# Nanobody substitutions against a RelE/StbE family toxin

The target is an addiction module toxin of the RelE/StbE family, from Azospirillaceae.

Target sequence: MKVRWTRPATRNLMDIHDYLSQFNSAAALKLVKSLRAQAQGLGSHPQKGRQGRINGTRELVISGADFIIAYQITENSVDILAIRHTARDWPARLDR

Starting nanobody, numbered sequentially: EVQLVESGGGVVQPGRSLRLSCAASGFTISNYAVHWVRQAPGKGLEWIGNIFNLGITFYNPSLKSLVTISRDDSTNTLYLQMNSLRAEDTAIYYCARSDPSSPDDGRGGFAYWGKGTLVTVSS

A model of the two together, with the target as the first chain:
Amino acid sequence: MKVRWTRPATRNLMDIHDYLSQFNSAAALKLVKSLRAQAQGLGSHPQKGRQGRINGTRELVISGADFIIAYQITENSVDILAIRHTARDWPARLDR
Amino acid sequence: EVQLVESGGGVVQPGRSLRLSCAASGFTISNYAVHWVRQAPGKGLEWIGNIFNLGITFYNPSLKSLVTISRDDSTNTLYLQMNSLRAEDTAIYYCARSDPSSPDDGRGGFAYWGKGTLVTVSS
Repeated sequence: MKVRWTRPATRNLMDIHDYLSQFNSAAALKLVKSLRAQAQGLGSHPQKGRQGRINGTRELVISGADFIIAYQITENSVDILAIRHTARDWPARLDR
Repeated sequence: EVQLVESGGGVVQPGRSLRLSCAASGFTISNYAVHWVRQAPGKGLEWIGNIFNLGITFYNPSLKSLVTISRDDSTNTLYLQMNSLRAEDTAIYYCARSDPSSPDDGRGGFAYWGKGTLVTVSS
């Protein structure tokens, strides 16, 4: 199936890259490429993720990097809706 | 049952190096992001760094030059190498992992923690 990226999901991926680049730019790029590749893999395996919190959506859990890819399956496409942290803003989160 | 057990702490002199271990059981360590965190006496939690399933590491910028995180998949063990230790590095050191069964909870708290290992840098 064709994989389509929504504007919010594209923005999420850019924001992840920009944030993590402050820590390690080479590692941030490698991570972003991995997230993109896993999202693209949903075209071949659209049922790989679990049922999402919003009816009609699905979630691919990326346990190896603490991210979730939210997506939906349409007639002819997999639409990537968002990429979210499961461990949001590591240093700031731990300060609280 | 997911368990994390830290070891390798002890008393060391300033300027010396120390390697901490985190033995994981109940899950395959190479399938998860795993983190090192520390807590100095009377202070809050301080994130040290992590290692992702791809071997990619991120470090707290204030500690980047002093620490290295690595993993041995054959023994299911995470390591923290610390160099040029200082008195302010005295802390309880923990390894931690998130819970992937908690979707959409952006709070990002680590669900699984070890009991910690104490490092005392005395001078």

All structures and binding effects here are computed, not measured, and may be mistaken.

## CDR3 and the target's arginines

Asp104Glu is expected to improve binding. In CDR3, the binder's Asp104 forms a salt bridge with target Arg53. Glutamate keeps it, adds another to Arg84 and rests against Thr86, probably because the extra methylene extends its reach. Binder Pro103 also picks up target Ile68 and Thr86. This variant becomes the parent sequence.

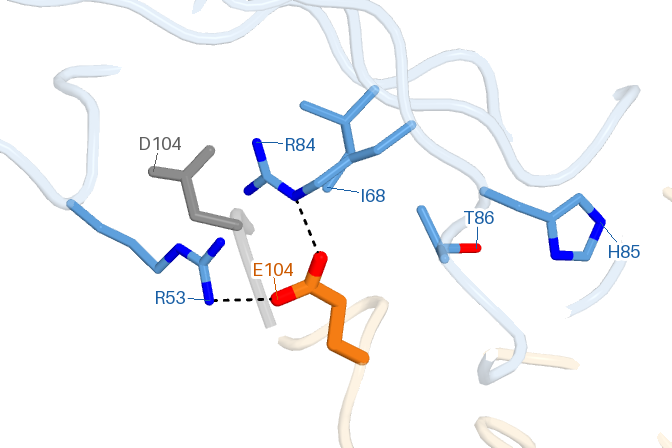
Asp104Glu with the old binder laid onto the new pose, showing the old side chain in gray, the new in orange, and target residues including Arg53, Arg84 and Thr86 in blue. Throughout, dashed lines are the polar contacts of just the one model drawn; the text counts only contacts that most of the models share.

The predicted call for Pro103Thr/Glu104Tyr/Phe110Val is that binding is down. This CDR3 variant cannot be placed reliably, so its contacts are unknown. Removing the charge that pairs with target Arg53 and Arg84 could matter, as could losing the rigid proline against Ile68. The parent stays.

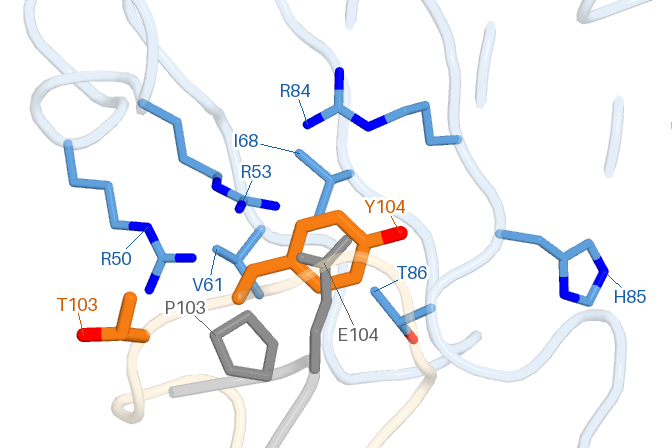
Glu104Tyr and Pro103Thr near target Arg53, Ile68, Arg84 and Thr86.

## CDR2 and CDR3 at the target's Leu31 helix and Val61–Asp66 segment

Phe52Tyr/Leu54Ile/Ser98Arg versus the parent sequence: stronger predicted binding. In CDR2, Tyr52 retains target Leu31 and Ala65 but not Gly64 or Trp90, and Ile54 meets Lys30 where leucine only grazed Ser34. In CDR3, Arg98 replaces serine's hydrogen bond to target Asp66 with a salt bridge and hydrogen-bonds to Thr86. The charge pairing may outweigh some packing lost at binder Pro103 and Glu104, though its share is not isolated. All three substitutions carry forward.

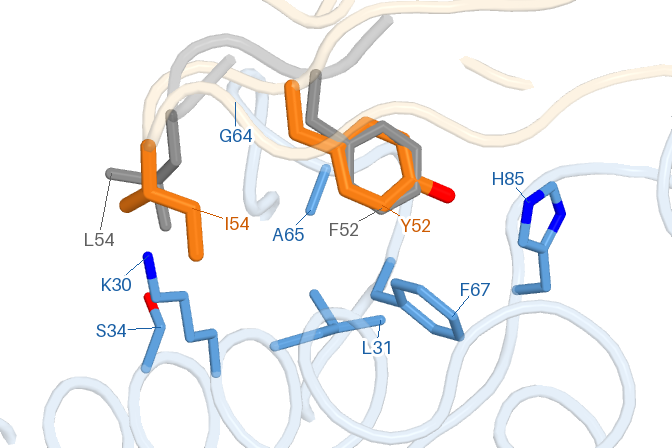
Phe52Tyr and Leu54Ile beside target Lys30, Leu31 and Ala65.

The Phe58His/Pro100Leu variant's modelled affinity is much lower than the parent's. In the parent, CDR2's Phe58 lies against target Leu20, Asn24 and Ala27, and CDR3's Pro100 against Val61 and Ser63. No dependable pose emerges, so a more polar ring and a looser loop are only possible explanations.

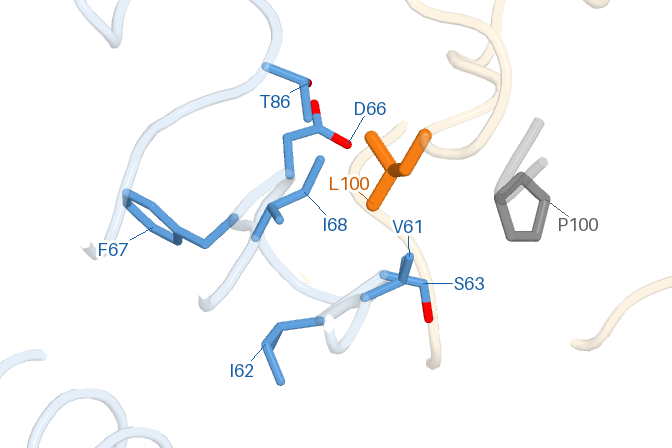
Pro100Leu with target Val61, Ser63 and Asp66.

For Tyr52Met/Phe58Tyr/Ser101Phe, the predicted outcome is a large loss of affinity. It alters two CDR2 aromatics that touch the target helix and adds bulk at CDR3's Ser101, whose backbone hydrogen-bonds to target Arg50. The resulting arrangement is too uncertain to say which change matters.

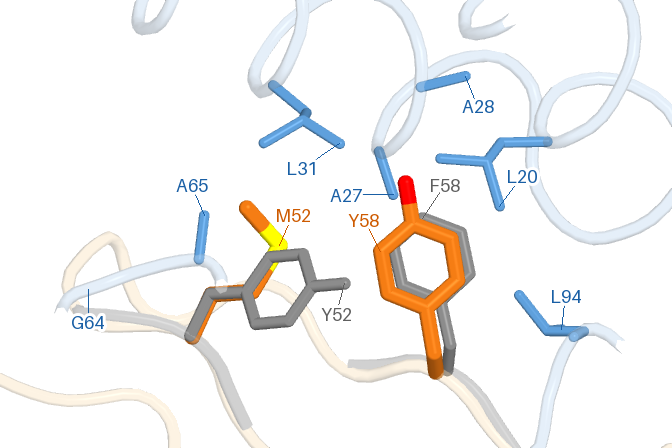
Phe58Tyr and Tyr52Met laid onto the parent's pose, near target Leu20, Ala27, Leu31 and Ala65.

Ile54Leu/Pro100Asp is expected to weaken binding. Leu54 still touches target Lys30, while Asp100 exchanges proline's packing on Val61 and Ser63 for a hydrogen bond to Ser63. Binder Tyr52 gains target Gly64. A carboxylate may be a poor neighbor for valine, but the leucine could also be responsible.

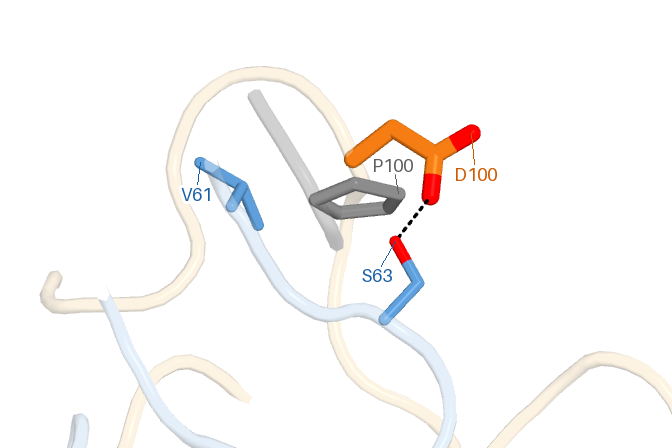
Pro100Asp beside target Val61 and Ser63.

On Tyr52Asn/Pro100Tyr/Glu104Asp, the computed call is that binding is sharply down. Asn52 loses target Leu31, Tyr100 keeps proline's partners and adds a hydrogen bond to Asp66, and position 104, by now peripheral, makes only glancing contact either way. The binder shifts, gaining some contacts while its Ile56, Phe58 and Pro61 lose target Lys30, Ala27 and Phe23, respectively. The gains apparently cannot offset this disturbed helix packing.

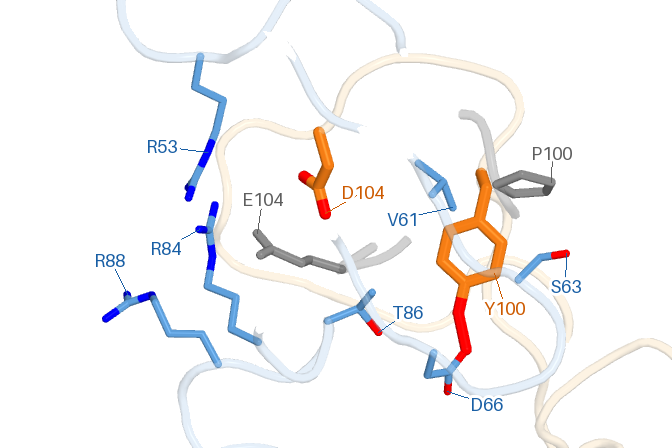
Pro100Tyr and Glu104Asp with target Arg53, Val61, Ser63 and Asp66.

## CDR1 and its neighbors around the target's Ser63 loop

Against the parent sequence, Asn31Leu/Ala33Ser/Tyr52Met is predicted to be weaker. In CDR1, position 31 only brushes the target before and after, while Ser33 keeps its backbone bond to Ser63 and adds a hydrogen bond to Asp66. Met52 retains tyrosine's partners, but binder Ile56 loses target Leu31. An extra hydrogen bond does not guarantee a gain.

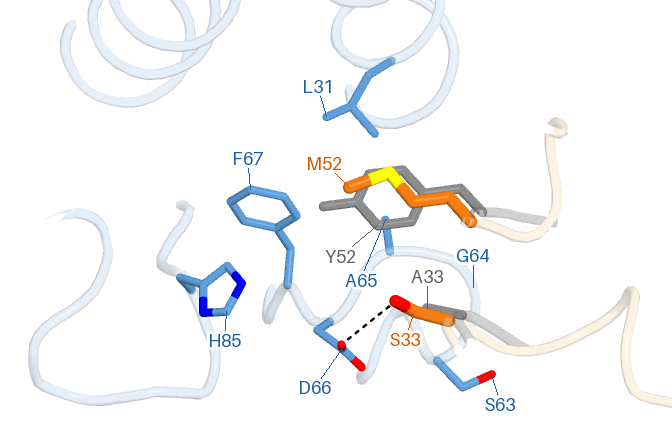
Ala33Ser and Tyr52Met near target Leu31, Ser63, Ala65 and Asp66.

Affinity appears lower for Tyr32Arg/Phe58Leu than for the parent in the prediction. Arg32 adds a hydrogen bond to target Ser63, and binder Ala33 a backbone bond to Gly64. However, Leu58 touches Phe23 in place of Leu20, Asn24 and Ala27, and binder Ile54 and Ile56 lose target Lys30 and Leu31, respectively. The smaller leucine may cover the helix less well.

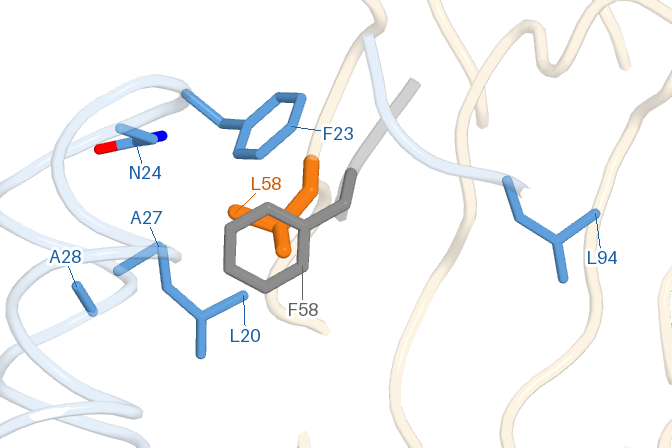
Phe58Leu among target Leu20, Phe23, Asn24 and Ala27.

Arg98Pro/Pro100Tyr brings a large predicted loss of affinity. Proline cannot replace Arg98's salt bridge to target Asp66, and moving a proline from position 100 to 98 may reshape CDR3. Both ideas rest on the parent's structure, since the variant has no trustworthy pose.

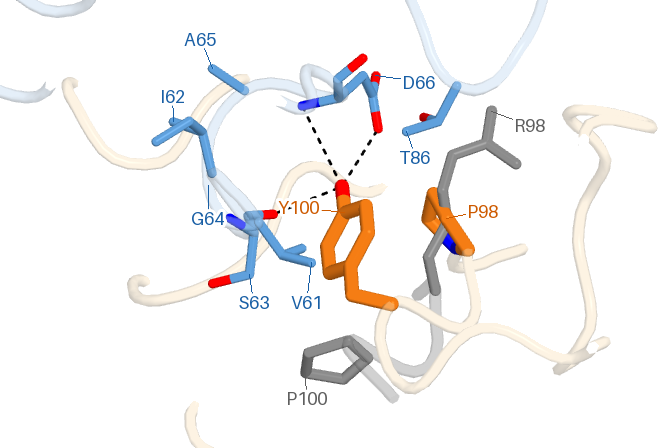
Pro100Tyr and Arg98Pro with target Val61, Ser63, Asp66 and Thr86.

Tyr32Trp/Gly106Ser is expected to improve binding. Trp32 leans on target Ser63 as tyrosine did, and CDR3's position 106 has no lasting target contact in either form. The backbone of binder Asn31 gains a hydrogen bond to Ser63, while Pro103 leaves target Thr86. The broader ring may seat CDR1 better, but the contacts explain little. Both substitutions join the parent sequence.

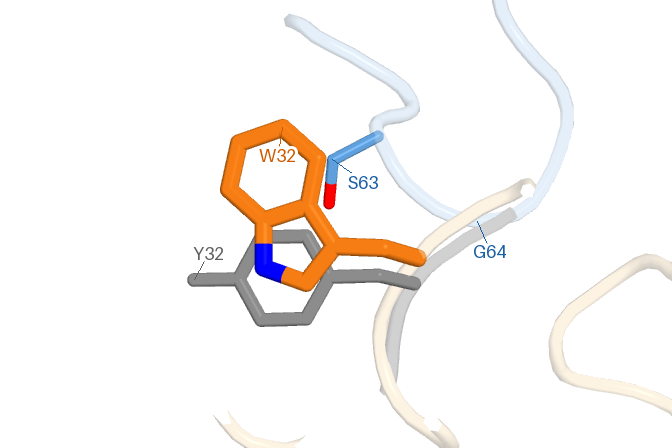
Tyr32Trp beside target Ser63 and Gly64.

The call for Trp32Asn/Tyr52Asn/Glu104Asp is that predicted binding is far down. Small polar side chains replace the rings that meet target Ser63, Leu31 and Ala65. Since Glu104 has no steady partner in this parent, the missing rings seem the likelier cause, although no reliable pose is available to check.

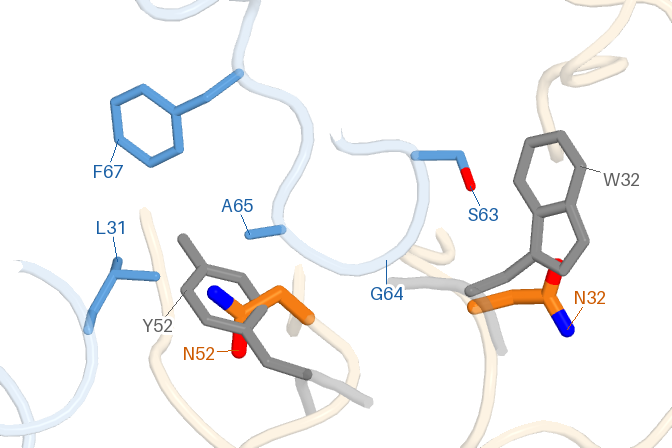
Tyr52Asn and Trp32Asn near target Leu31, Ser63 and Ala65.

Ala33Met versus the parent sequence: much weaker modelled binding. Met33 keeps the backbone bond to target Ser63 and the contact with Ala65, and also reaches Asp66. Yet the binder moves, with its Ile56 losing target Leu31 and its Phe58 gaining Phe23. This single substitution suggests there is little room for a long side chain here.

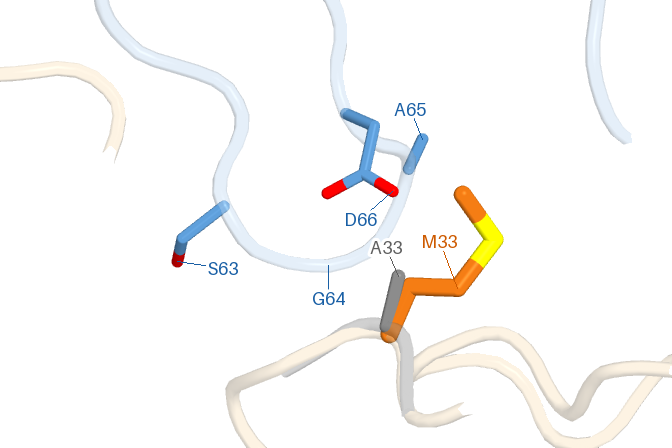
Ala33Met against target Ser63, Gly64, Ala65 and Asp66.

## The CDR2 helix contacts and the target's Asp66 site

The computed affinity of Tyr52Trp/Ile56Leu/Arg98Phe is far lower than the parent's. Trp52 keeps tyrosine's partners, but CDR2's Leu56 holds only target Ala27, losing Lys30 and Leu31. Phe98 spreads onto Thr86, Ala87 and Trp90 but cannot form the Asp66 salt bridge. As the pose shifts, binder Ile54 loses target Lys30 and Phe110 gains Leu94. New nonpolar contacts seem a poor trade for the charge pair and helix packing.

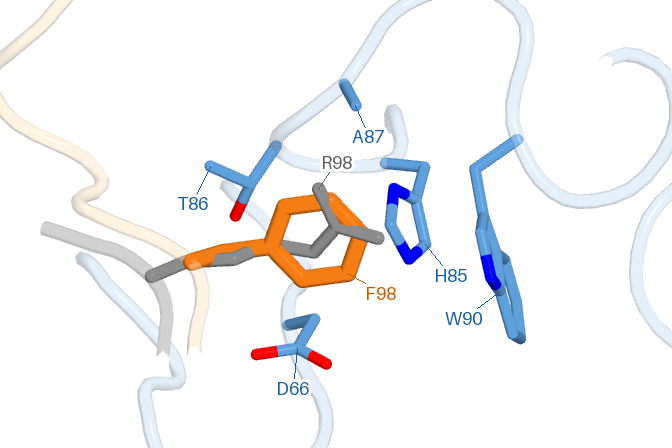
Arg98Phe among target Asp66, His85, Thr86, Ala87 and Trp90.

For Ile54Leu alone, the predicted outcome is a loss of affinity. Both isomers touch target Lys30, so the contacts do not explain it; isoleucine's branching near the backbone may suit CDR2 better. This supports Ile54 in its own right, and means the earlier Ile54Leu/Pro100Asp result cannot be pinned on aspartate alone.

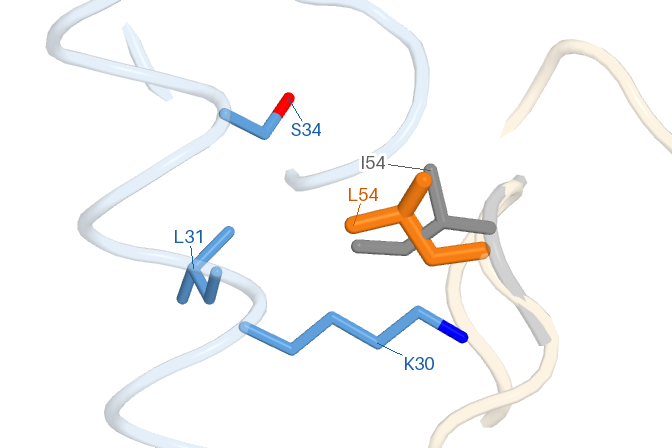
Ile54Leu beside target Lys30, Leu31 and Ser34.

Arg98Ser/Glu104Leu is expected to weaken binding greatly. Ser98 hydrogen-bonds to target Asp66 but gives up the salt bridge and the His85 contact, while Leu104 merely skims Arg53. Binder Tyr52 and Phe58 gain target Gly64 and Phe23, respectively. Losing arginine is the more plausible cause, though the second substitution prevents certainty.

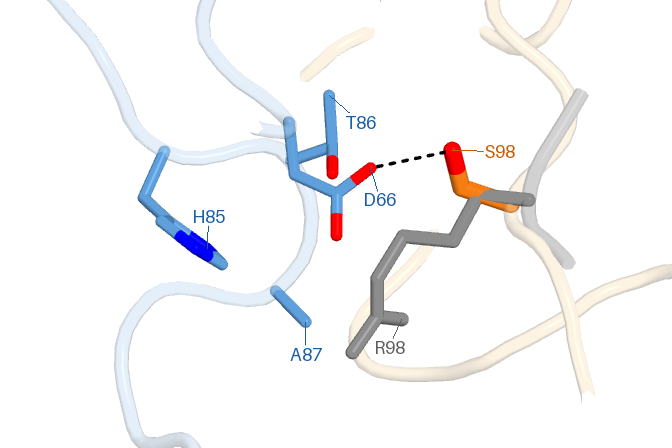
Arg98Ser with target Asp66, His85 and Thr86.

With Tyr52Ile, the predicted call is that binding is steeply down. Ile52 keeps target Ala65, but both it and binder Ile56 lose Leu31, and Asn31 loses its bond to target Ser63. Binder Phe58 gains Ala28 and Leu31, and Ala33 a backbone bond to Gly64, without making up the difference. Hydrophobicity alone seems insufficient at position 52; the ring's reach and shape probably matter.

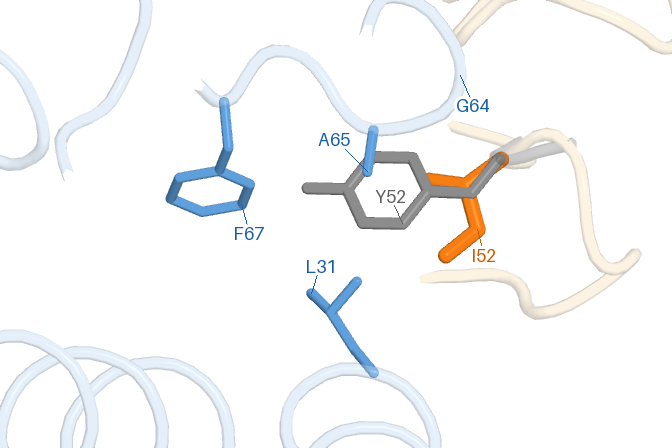
Tyr52Ile near target Leu31, Gly64, Ala65 and Phe67.

Compared with the parent, Asn31Glu/Phe58Thr/Glu104Leu has much lower modelled affinity. Threonine removes the ring lying against target Leu20, Asn24 and Ala27, and Glu31 puts a charge where CDR1's backbone bonds to Ser63 and Gly64. Glu104 has no steady contact to lose. The variant's placement is uncertain, so the cause remains open.

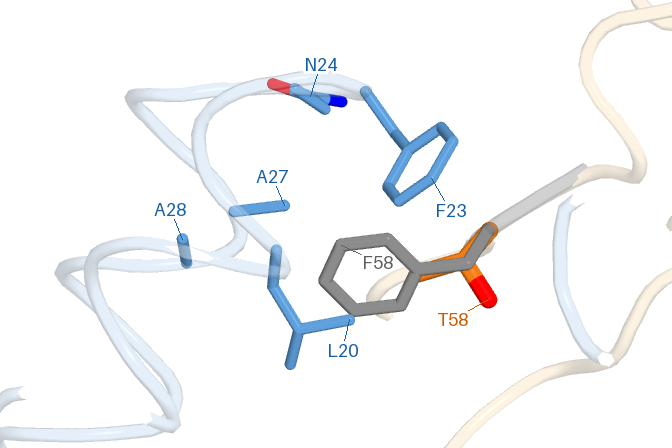
Phe58Thr laid onto the parent's pose, with target Leu20, Phe23, Asn24 and Ala27.

## The interface as a whole

The best design carries Tyr32Trp/Phe52Tyr/Leu54Ile/Ser98Arg/Asp104Glu/Gly106Ser. It is predicted to bind far better than the starting nanobody, with moderate confidence in the modelled interface.

Final sequence: EVQLVESGGGVVQPGRSLRLSCAASGFTISNWAVHWVRQAPGKGLEWIGNIYNIGITFYNPSLKSLVTISRDDSTNTLYLQMNSLRAEDTAIYYCARRDPSSPEDSRGGFAYWGKGTLVTVSS

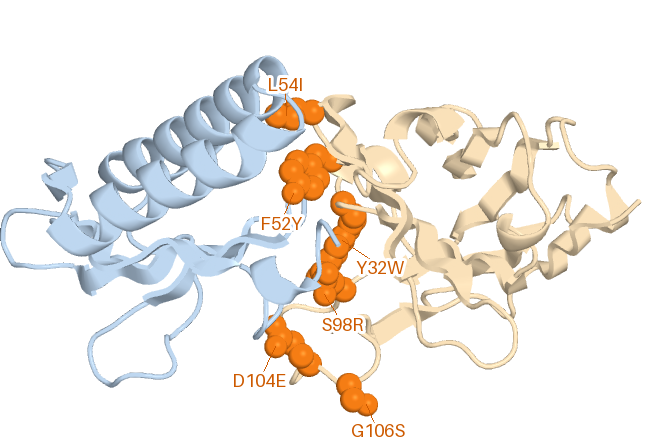
The whole final complex, with the target in pale blue, the binder in pale orange and side chains that differ from the start as orange spheres.

Against the target's Leu20–Leu31 surface, the predictions favor closely fitting aromatic and branched side chains in CDR2: Tyr52, Ile54, Ile56 and Phe58. Single substitutions support the first two, while evidence for the others comes from combinations. At the target's Ser63–Ala65 loop, they favor backbone hydrogen bonds from binder Asn31, Ala33 and Asn53, with a small residue at 33 and probably a large aromatic at 32.

In CDR3, they favor a positive Arg98 facing target Asp66, which also hydrogen-bonds to binder His35, and Pro100 against target Val61, although neither position is varied alone. Glutamate at 104 is preferred to aspartate in the starting design, but its salt bridges do not persist.

The predictions argue against bulk at binder position 33, small replacements for the rings at 52 and 58, removing the charge at 98, and buying new contacts at the cost of packing on the target helix.